The target is a PKD domain-containing protein from Dinghuibacter.

Target sequence: MKKLYLAGLVGASILLFYCQKSAPLAYQPPVVTVTSFSSMLSGRATVHPGTSLSFYLWSQVSGPRRAMIDHPSQAATSVSGLVPGTYVFELFATDNKGATGSAYDTLQVTAL

Starting minibinder sequence: SLSPEQIELIIKIYNKILKHLEARAKKAPPGDPIDPAESLEEQRRQLLKAMMAFAQKQAAASSSS

Modelled complex:
């Protein structure tokens, strides 16, 4: 039978190991906010204090056809090749620690 | 020139976004007229292009200023 002091030592070691694996600070990856109007996509990212933004990347998630994103590495870009329908885009933002955040934008294209 | 730390950062970002794009392509809705495999290939090309531009910017900032 394991004695109480041995069980206590093993239990404390396991807790210390798991505590060391936990993130000591509530680090937040970039928080991305997006909007669109007409044929424009616009976004921004709020990064964790002490970090800086590295780059953006737009991509199309869904839609009635493949749109052309004119400047996919910019926070704001025009899109072309749109037909009426619902498009979904995603903006990635990356900080200088290698963390990535993203948000989806829904663009409704109406006839006329 | 890029430092080893900058190279590791670039690779980390590339792999993270690529894994996200791959997972997103596997969950593509069935009614979508865009082929998810074709879309993923295009997005991979755009990701690589963005990462190369980022790497160039990092290298220029290190050497010129």
């Amino acid at each position: 039978m394991k004695k109480l002091y041995l069980a206590g030592l093993v239990g404390a070691s396991i807790l210390l190991f798991y505590c060391q694996k936990s993130a000591p600070l509530a680090y937040q990856p970039p928080v991305v906010t997006v909007t669109s109007f007409s044929s424009m996509l616009s976004g921004r990212a709020t990064v964790h204090p002490g970090t800086s933004l590295s780059f953006y990347l737009w991509s199309q998630v869904s839609g009635p056809r493949r749109a052309m994103i004119d400047h996919p590495s910019q926070a704001a870009t025009s899109v072309s090749g749109l037909v009426p329908g619902t498009y979904v885009f995603e903006l990635f933002a990356t900080d200088n620690k290698g963390a990535t955040g993203s948000a989806y934008d829904t663009l409704q294209v109406t006839a006329l | 020139s890029l430092s080893p730390e900058q190279i590791e950062l670039i690779i980390k970002i590339y792999n993270k976004i690529l894994k996200h794009l791959e997972a997103r392509a596997k969950k593509a809705p069935p009614g979508d007229p865009i082929d998810p495999a074709e879309s993923l290939e295009e997005q991979r090309r755009q990701l690589l292009k963005a990462m190369m531009a980022f790497a160039q910017k990092q290298a220029a900032a290190s050497s010129s200023s």

All structures and binding outcomes described here come from prediction, and none has been measured.

The first round applies R24Y/A50S to the binder. R24, in helix 1, forms a salt bridge with target E90, hydrogen-bonds to S59 and the Q60 backbone, and rests against V61; A50, in helix 2, only grazes the target. This variant is expected to bind more weakly than the starting design. Y24 lies against target V61 and Y104 but makes none of arginine's polar bonds, a likely cost that new hydrogen bonds from binder H20 and Q43 do not appear to repay.

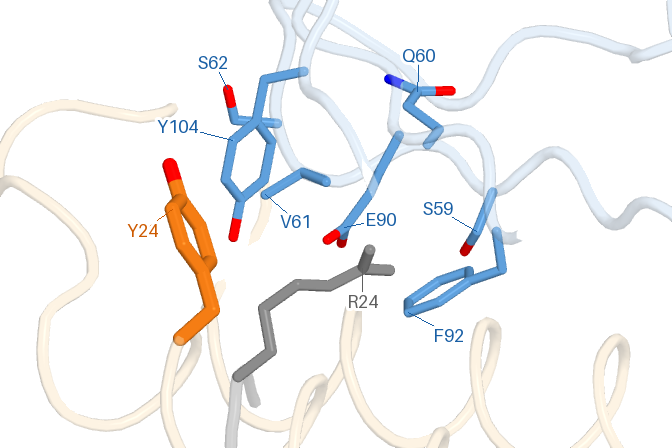
R24Y beside target S59, Q60, V61, E90 and Y104, with the old side chain gray, the new one orange and target residues blue. Here and below, any dashes link polar atoms that lie close in one sampled model; the description keeps to bonds found in a majority of the models.

Round two tries I17W/H20Q in helix 1. I17 sits against target F55, F92 and T100, while H20 contacts F92 and hydrogen-bonds to E90. The replacements greatly reduce predicted affinity. No reliable bound arrangement emerges; tryptophan may be too bulky here, or glutamine a poor substitute for the histidine ring.

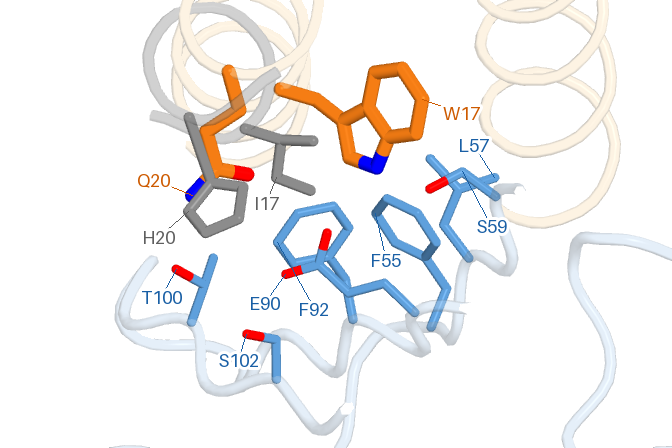
I17W/H20Q with target F55, E90, F92 and T100.

Round three pairs R24F with D32N, changing the arginine bonded to target S59, Q60 and E90 and a loop aspartate that touches target S62. Predicted binding deteriorates sharply, and the binder cannot be placed with confidence. Phenylalanine can supply neither arginine's charge nor its hydrogen bonds, although D32N may share the blame.

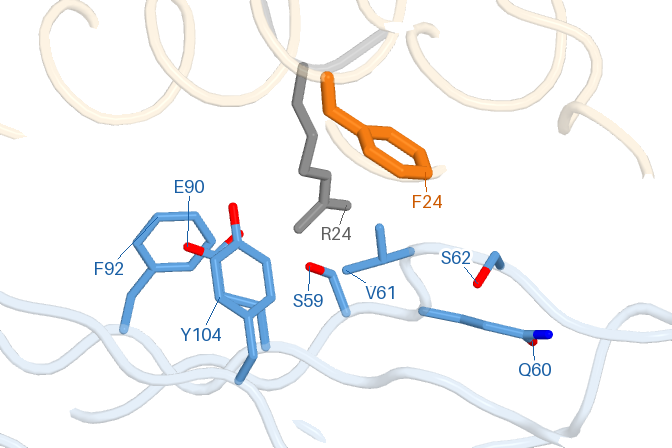
R24F, laid onto the earlier design's pose, near target S59, Q60, V61 and E90.

Round four makes S39L/Q43N in helix 2. S39 only brushes target Q60 and R66, whereas Q43 contacts S59 and hydrogen-bonds to the Q60 backbone. This variant is predicted to bind more tightly than the starting design, and it becomes the working design. L39 settles against target Q60, and the shorter N43 keeps both of glutamine's interactions. Binder E42 also gains a salt bridge with target R66, and binder I34 a contact with P64. A closer fit in this region is a plausible cause, though neither replacement can be credited alone.

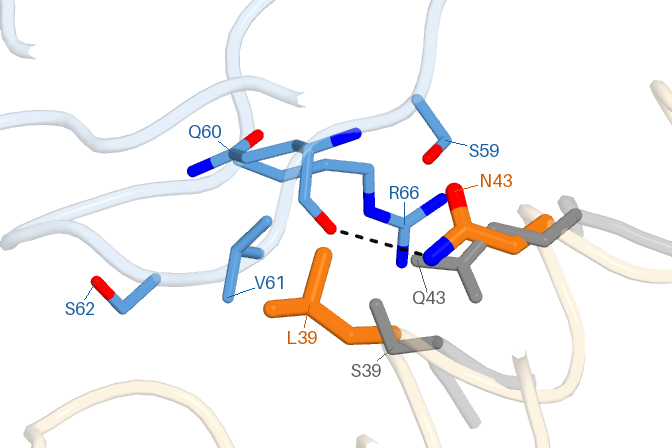
S39L/Q43N with target S59, Q60 and R66.

Round five tests D32S/L39F. In the working design, D32 skims target S62 and G63, and L39 leans on Q60. Modelled with the target, the variant is seemingly no different as a binder and is not kept. S32 remains marginal, while F39 reaches target S62 and R66 as well as Q60, so covering more surface here need not bring a gain.

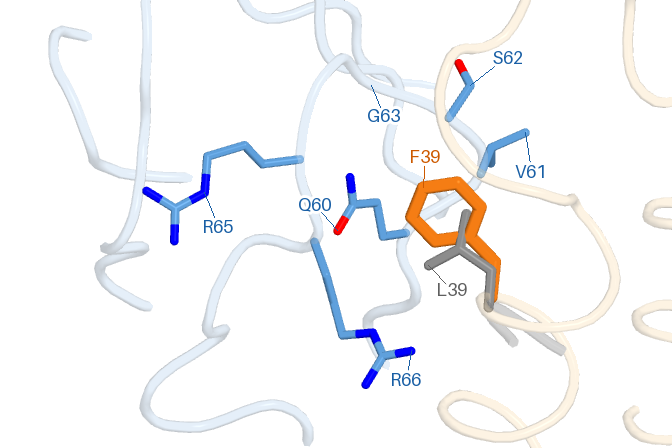
L39F with target Q60, S62 and R66.

Round six introduces H20P/D35M. H20 contacts target E90 and F92 and hydrogen-bonds to the former; D35, in the loop, has no lasting contact. Predicted affinity falls far below that of the working design. P20 retains only F92 and M35 stays off the target, though binder Q46 gains a contact with target P72. Losing the E90 bond probably matters, and proline may also distort this part of the helix.

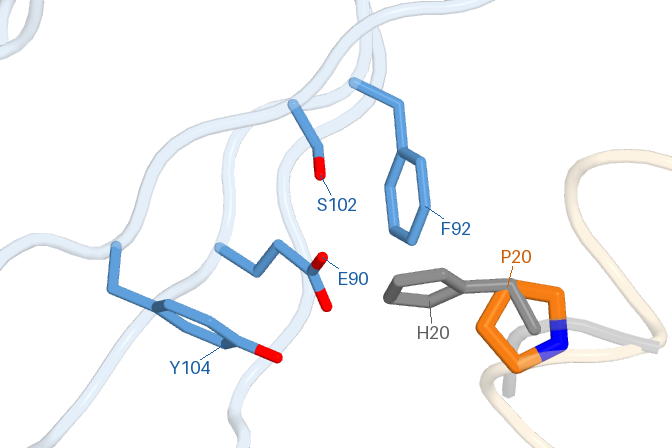
H20P with target E90 and F92.

Round seven makes Q46I/F54L in helix 2, where Q46 grazes target L57 and P72 and F54 lies against target S54 and F55. This variant is expected to bind about as tightly as the working design, which stays in place. I46 engages both L57 and P72, while L54 keeps F55 but gives up S54. A gain may offset a loss, or both changes may matter little.

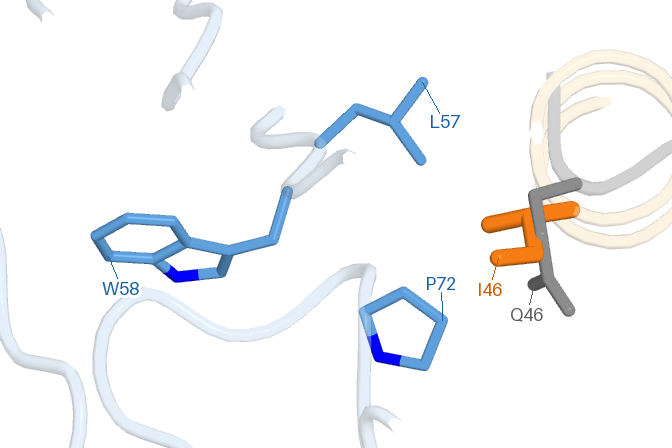
Q46I with target L57, W58 and P72.

Round eight tries K16T/K19P in helix 1. K16 makes only glancing contact with target G98, A99 and T100, and K19 has no steady partner. The replacements enhance predicted affinity, and both enter the working design. T16 rests against target T100, while P19 makes no lasting contact; binder L9 and I13 lose their contacts with target K97 and G98, respectively. The short, branched threonine may fit this surface better than a flexible lysine. Proline usually disturbs a helix, and the contacts do not reveal its role here.

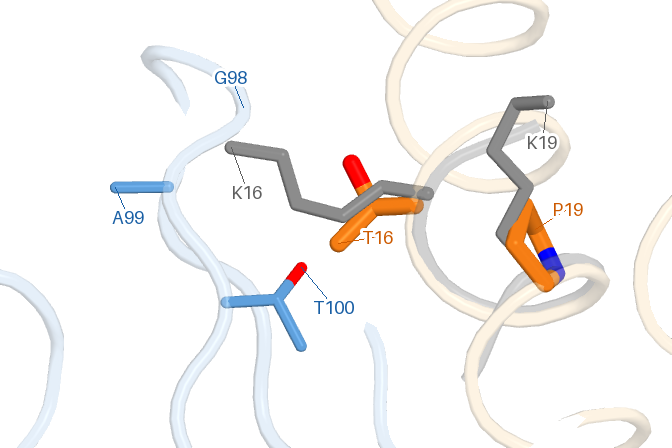
K16T/K19P with target G98, A99 and T100.

Round nine applies P4E/Q58M, at helix 1 and helix 2 positions that make no steady contact with the target. Predicted binding holds steady, and the working design is unchanged. Neither new side chain engages the target, which probably explains the indifference.

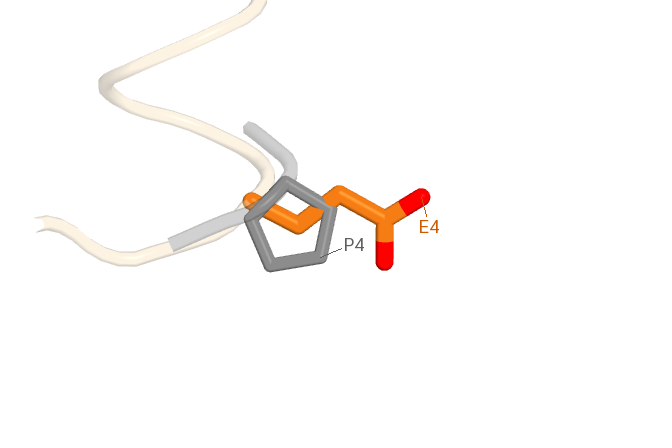
P4E, with no target residue close enough to be drawn.

Round ten combines R24N with F54L. R24 still bonds to target S59, Q60 and E90, and binder F54 touches target S54 and F55. The variant is predicted to bind less tightly than the working design and is set aside. N24 keeps V61 and hydrogen-bonds to E90 and Y104, but lacks the salt bridge and the bonds to S59 and Q60; L54 again loses S54. Since F54L was part of a neutral pair earlier, suspicion falls mainly on the loss of arginine.

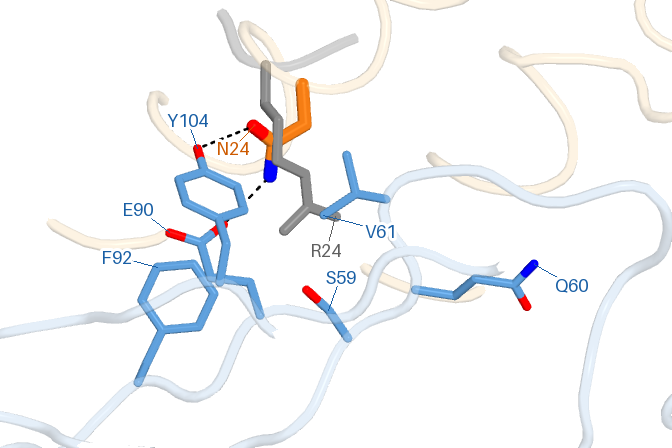
R24N with target S59, Q60, E90 and Y104.

Round eleven makes R24N/D35M, replacing the same arginine along with the loop aspartate that stays clear of the target. As modelled, this variant is seemingly a weaker binder than the working design. N24 repeats its bonds to target E90 and Y104, and M35 finds no partner. New contacts from binder H20 to target Y104 and from binder P29 to target S62 apparently cannot make up for arginine's reach and charge.

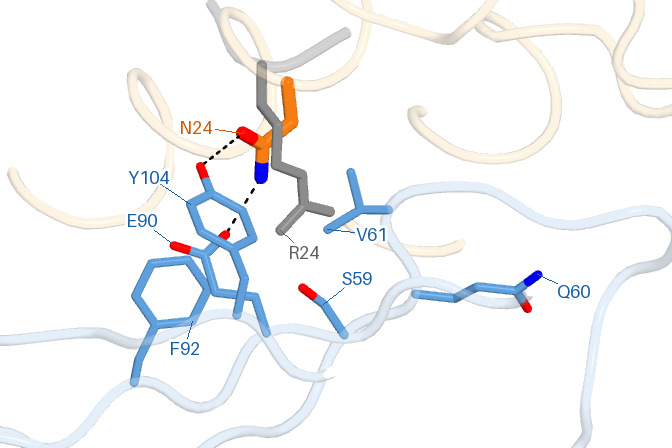
R24N near target V61, E90 and Y104.

Round twelve tests K12L/R24N, joining the replacement of the E90-bound arginine to that of a helix 1 lysine lying against target G98. Predicted affinity falls relative to the working design. L12 preserves the G98 contact and N24 behaves as before. The same outcome with three different partners points to R24N as the cause, suggesting that a neutral hydrogen bond to E90 cannot stand in for arginine's full network.

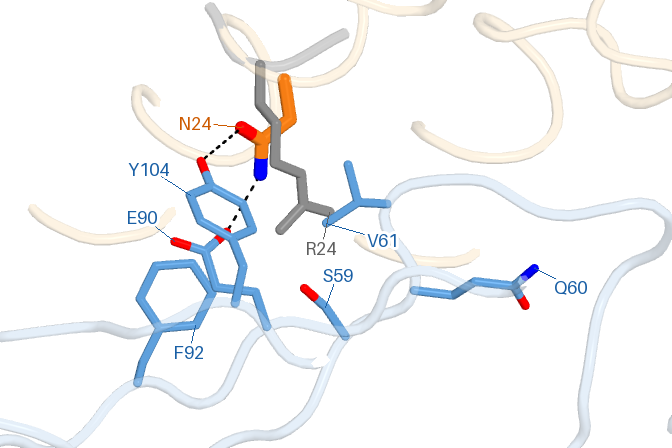
R24N among target S59, Q60, V61, E90 and Y104.

Round thirteen introduces K12N/N43L. K12 touches target G98, and N43 hydrogen-bonds to the target's Q60 backbone. Binding is expected to be far weaker than with the working design. N12 loses steady contact, and L43 merely grazes S59. Binder H20 also lets go of target E90, and binder D32 loses a hydrogen bond it had been making to the G63 backbone. Leucine's side chain cannot hydrogen-bond, and the more distant losses suggest that the pair shifts the binder's seating.

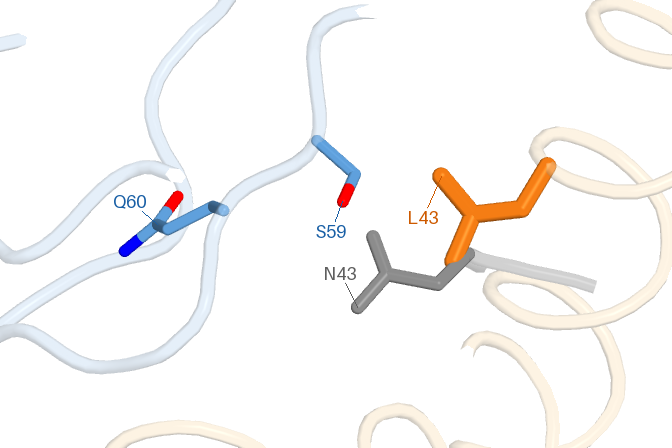
N43L with target S59 and Q60.

Round fourteen tries L21K/N43V. L21, in helix 1, rests on target F92, while N43 supplies the bond to the Q60 backbone. The replacements severely reduce predicted affinity, leaving no trustworthy model of the complex. Either could be responsible: lysine brings a charge to a hydrophobic contact, and valine, like leucine, cannot make the backbone bond.

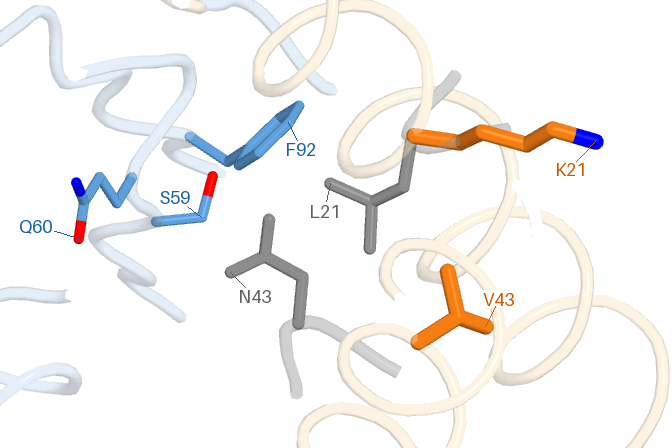
L21K/N43V, laid onto the earlier design's pose, with target S59, Q60 and F92.

Round fifteen makes T16K/I17V. T16 contacts target T100, and I17 spans target F55 and F92. Predicted binding deteriorates against the working design. The restored lysine again only skims the target, and V17, one carbon smaller than isoleucine, keeps F92 but loses F55. Both changes loosen the packing, so either may contribute.

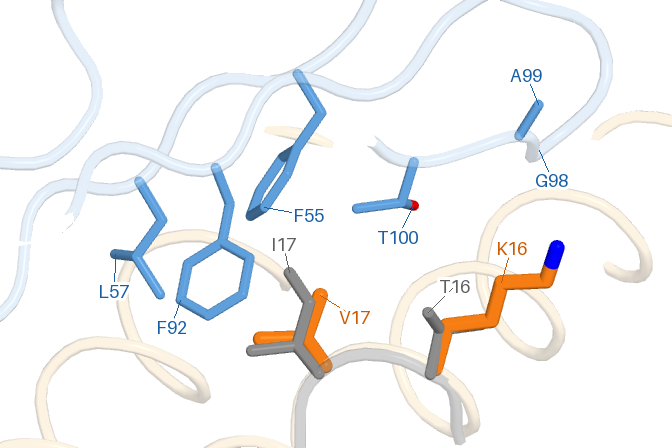
T16K/I17V with target F55, F92 and T100.

Round sixteen applies L9N/K12R in helix 1. L9 lies loosely by target S54 and the stretch from D95 to G98, and K12 touches G98. This variant is predicted to bind far less tightly than the working design. N9 remains peripheral, R12 keeps G98 and adds a hydrogen bond to the K97 backbone, and binder I17 loses target F55. The contacts do not readily explain so large a drop; asparagine, which favors helices less than leucine does, may unsettle helix 1.

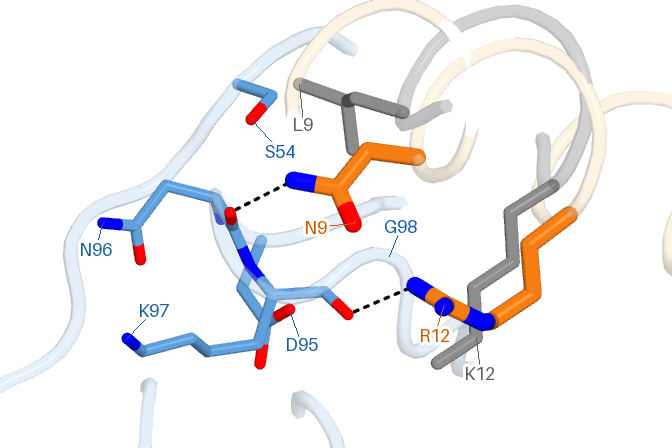
L9N/K12R with target N96, K97 and G98.

Round seventeen tests R24Y/F54Y, replacing the arginine bonded to target S59, Q60 and E90 and the phenylalanine against target S54 and F55. As modelled, the variant is seemingly a much weaker binder than the working design. Y54 retains both contacts, but Y24 holds only V61. Binder H20 also loses its packing against target E90, and binder D32 its bond to the G63 backbone. Removing arginine is again the likeliest cause, although a cost from the added hydroxyl at position 54 cannot be excluded.

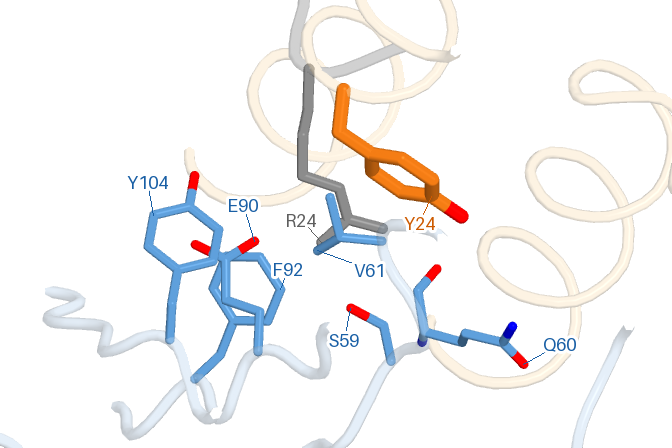
R24Y with target S59, Q60, V61 and E90.

The best design overall is therefore the one from round eight, carrying K16T/K19P/S39L/Q43N. It is predicted to bind far better than the starting design, with a confidently modelled interface.

Final sequence: SLSPEQIELIIKIYNTILPHLEARAKKAPPGDPIDPAELLEENRRQLLKAMMAFAQKQAAASSSS

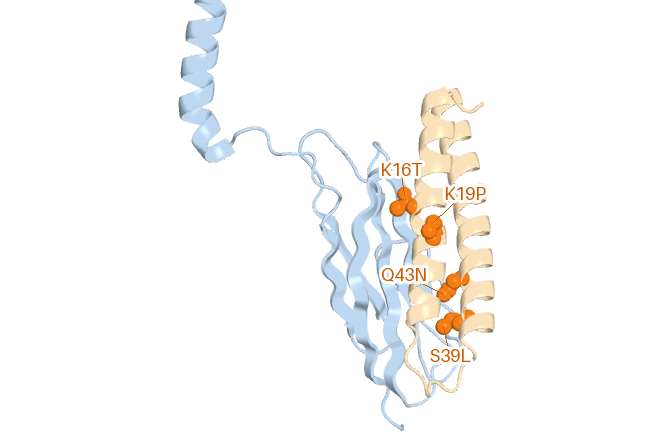
The whole final complex, with the target pale blue, the binder pale orange and the side chains that differ from the start as orange spheres.

Against this target, the predictions favor a binder that combines hydrophobic cover of the strands with a few well-placed polar bonds. The best-supported preference is arginine at binder position 24, reaching target E90, S59 and the Q60 backbone at once; every variant with tyrosine, phenylalanine or asparagine there fares worse. Histidine at 20 supplies another bond to E90, and an amide side chain at 43, asparagine or glutamine, satisfies the Q60 backbone.

Around target F55, F92 and L57, the favored design places hydrophobic side chains at binder positions 13, 17, 21, 47, 50, 51 and 54, several of them never varied. Threonine at 16 suits target T100, leucine or phenylalanine at 39 covers Q60, and glutamate at 42 pairs with R66. Binder positions 4, 46 and 58 appear permissive.

Because replacements came in pairs, the cautions are inferences. The predictions argue against losing the arginine, replacing H20 with proline or glutamine, putting a nonpolar side chain at 43, enlarging or trimming I17, placing a charge at 21, and introducing asparagine at 9 or 12. Extra contacts at the margins do not appear to compensate for lost polar bonds to target E90 and Q60.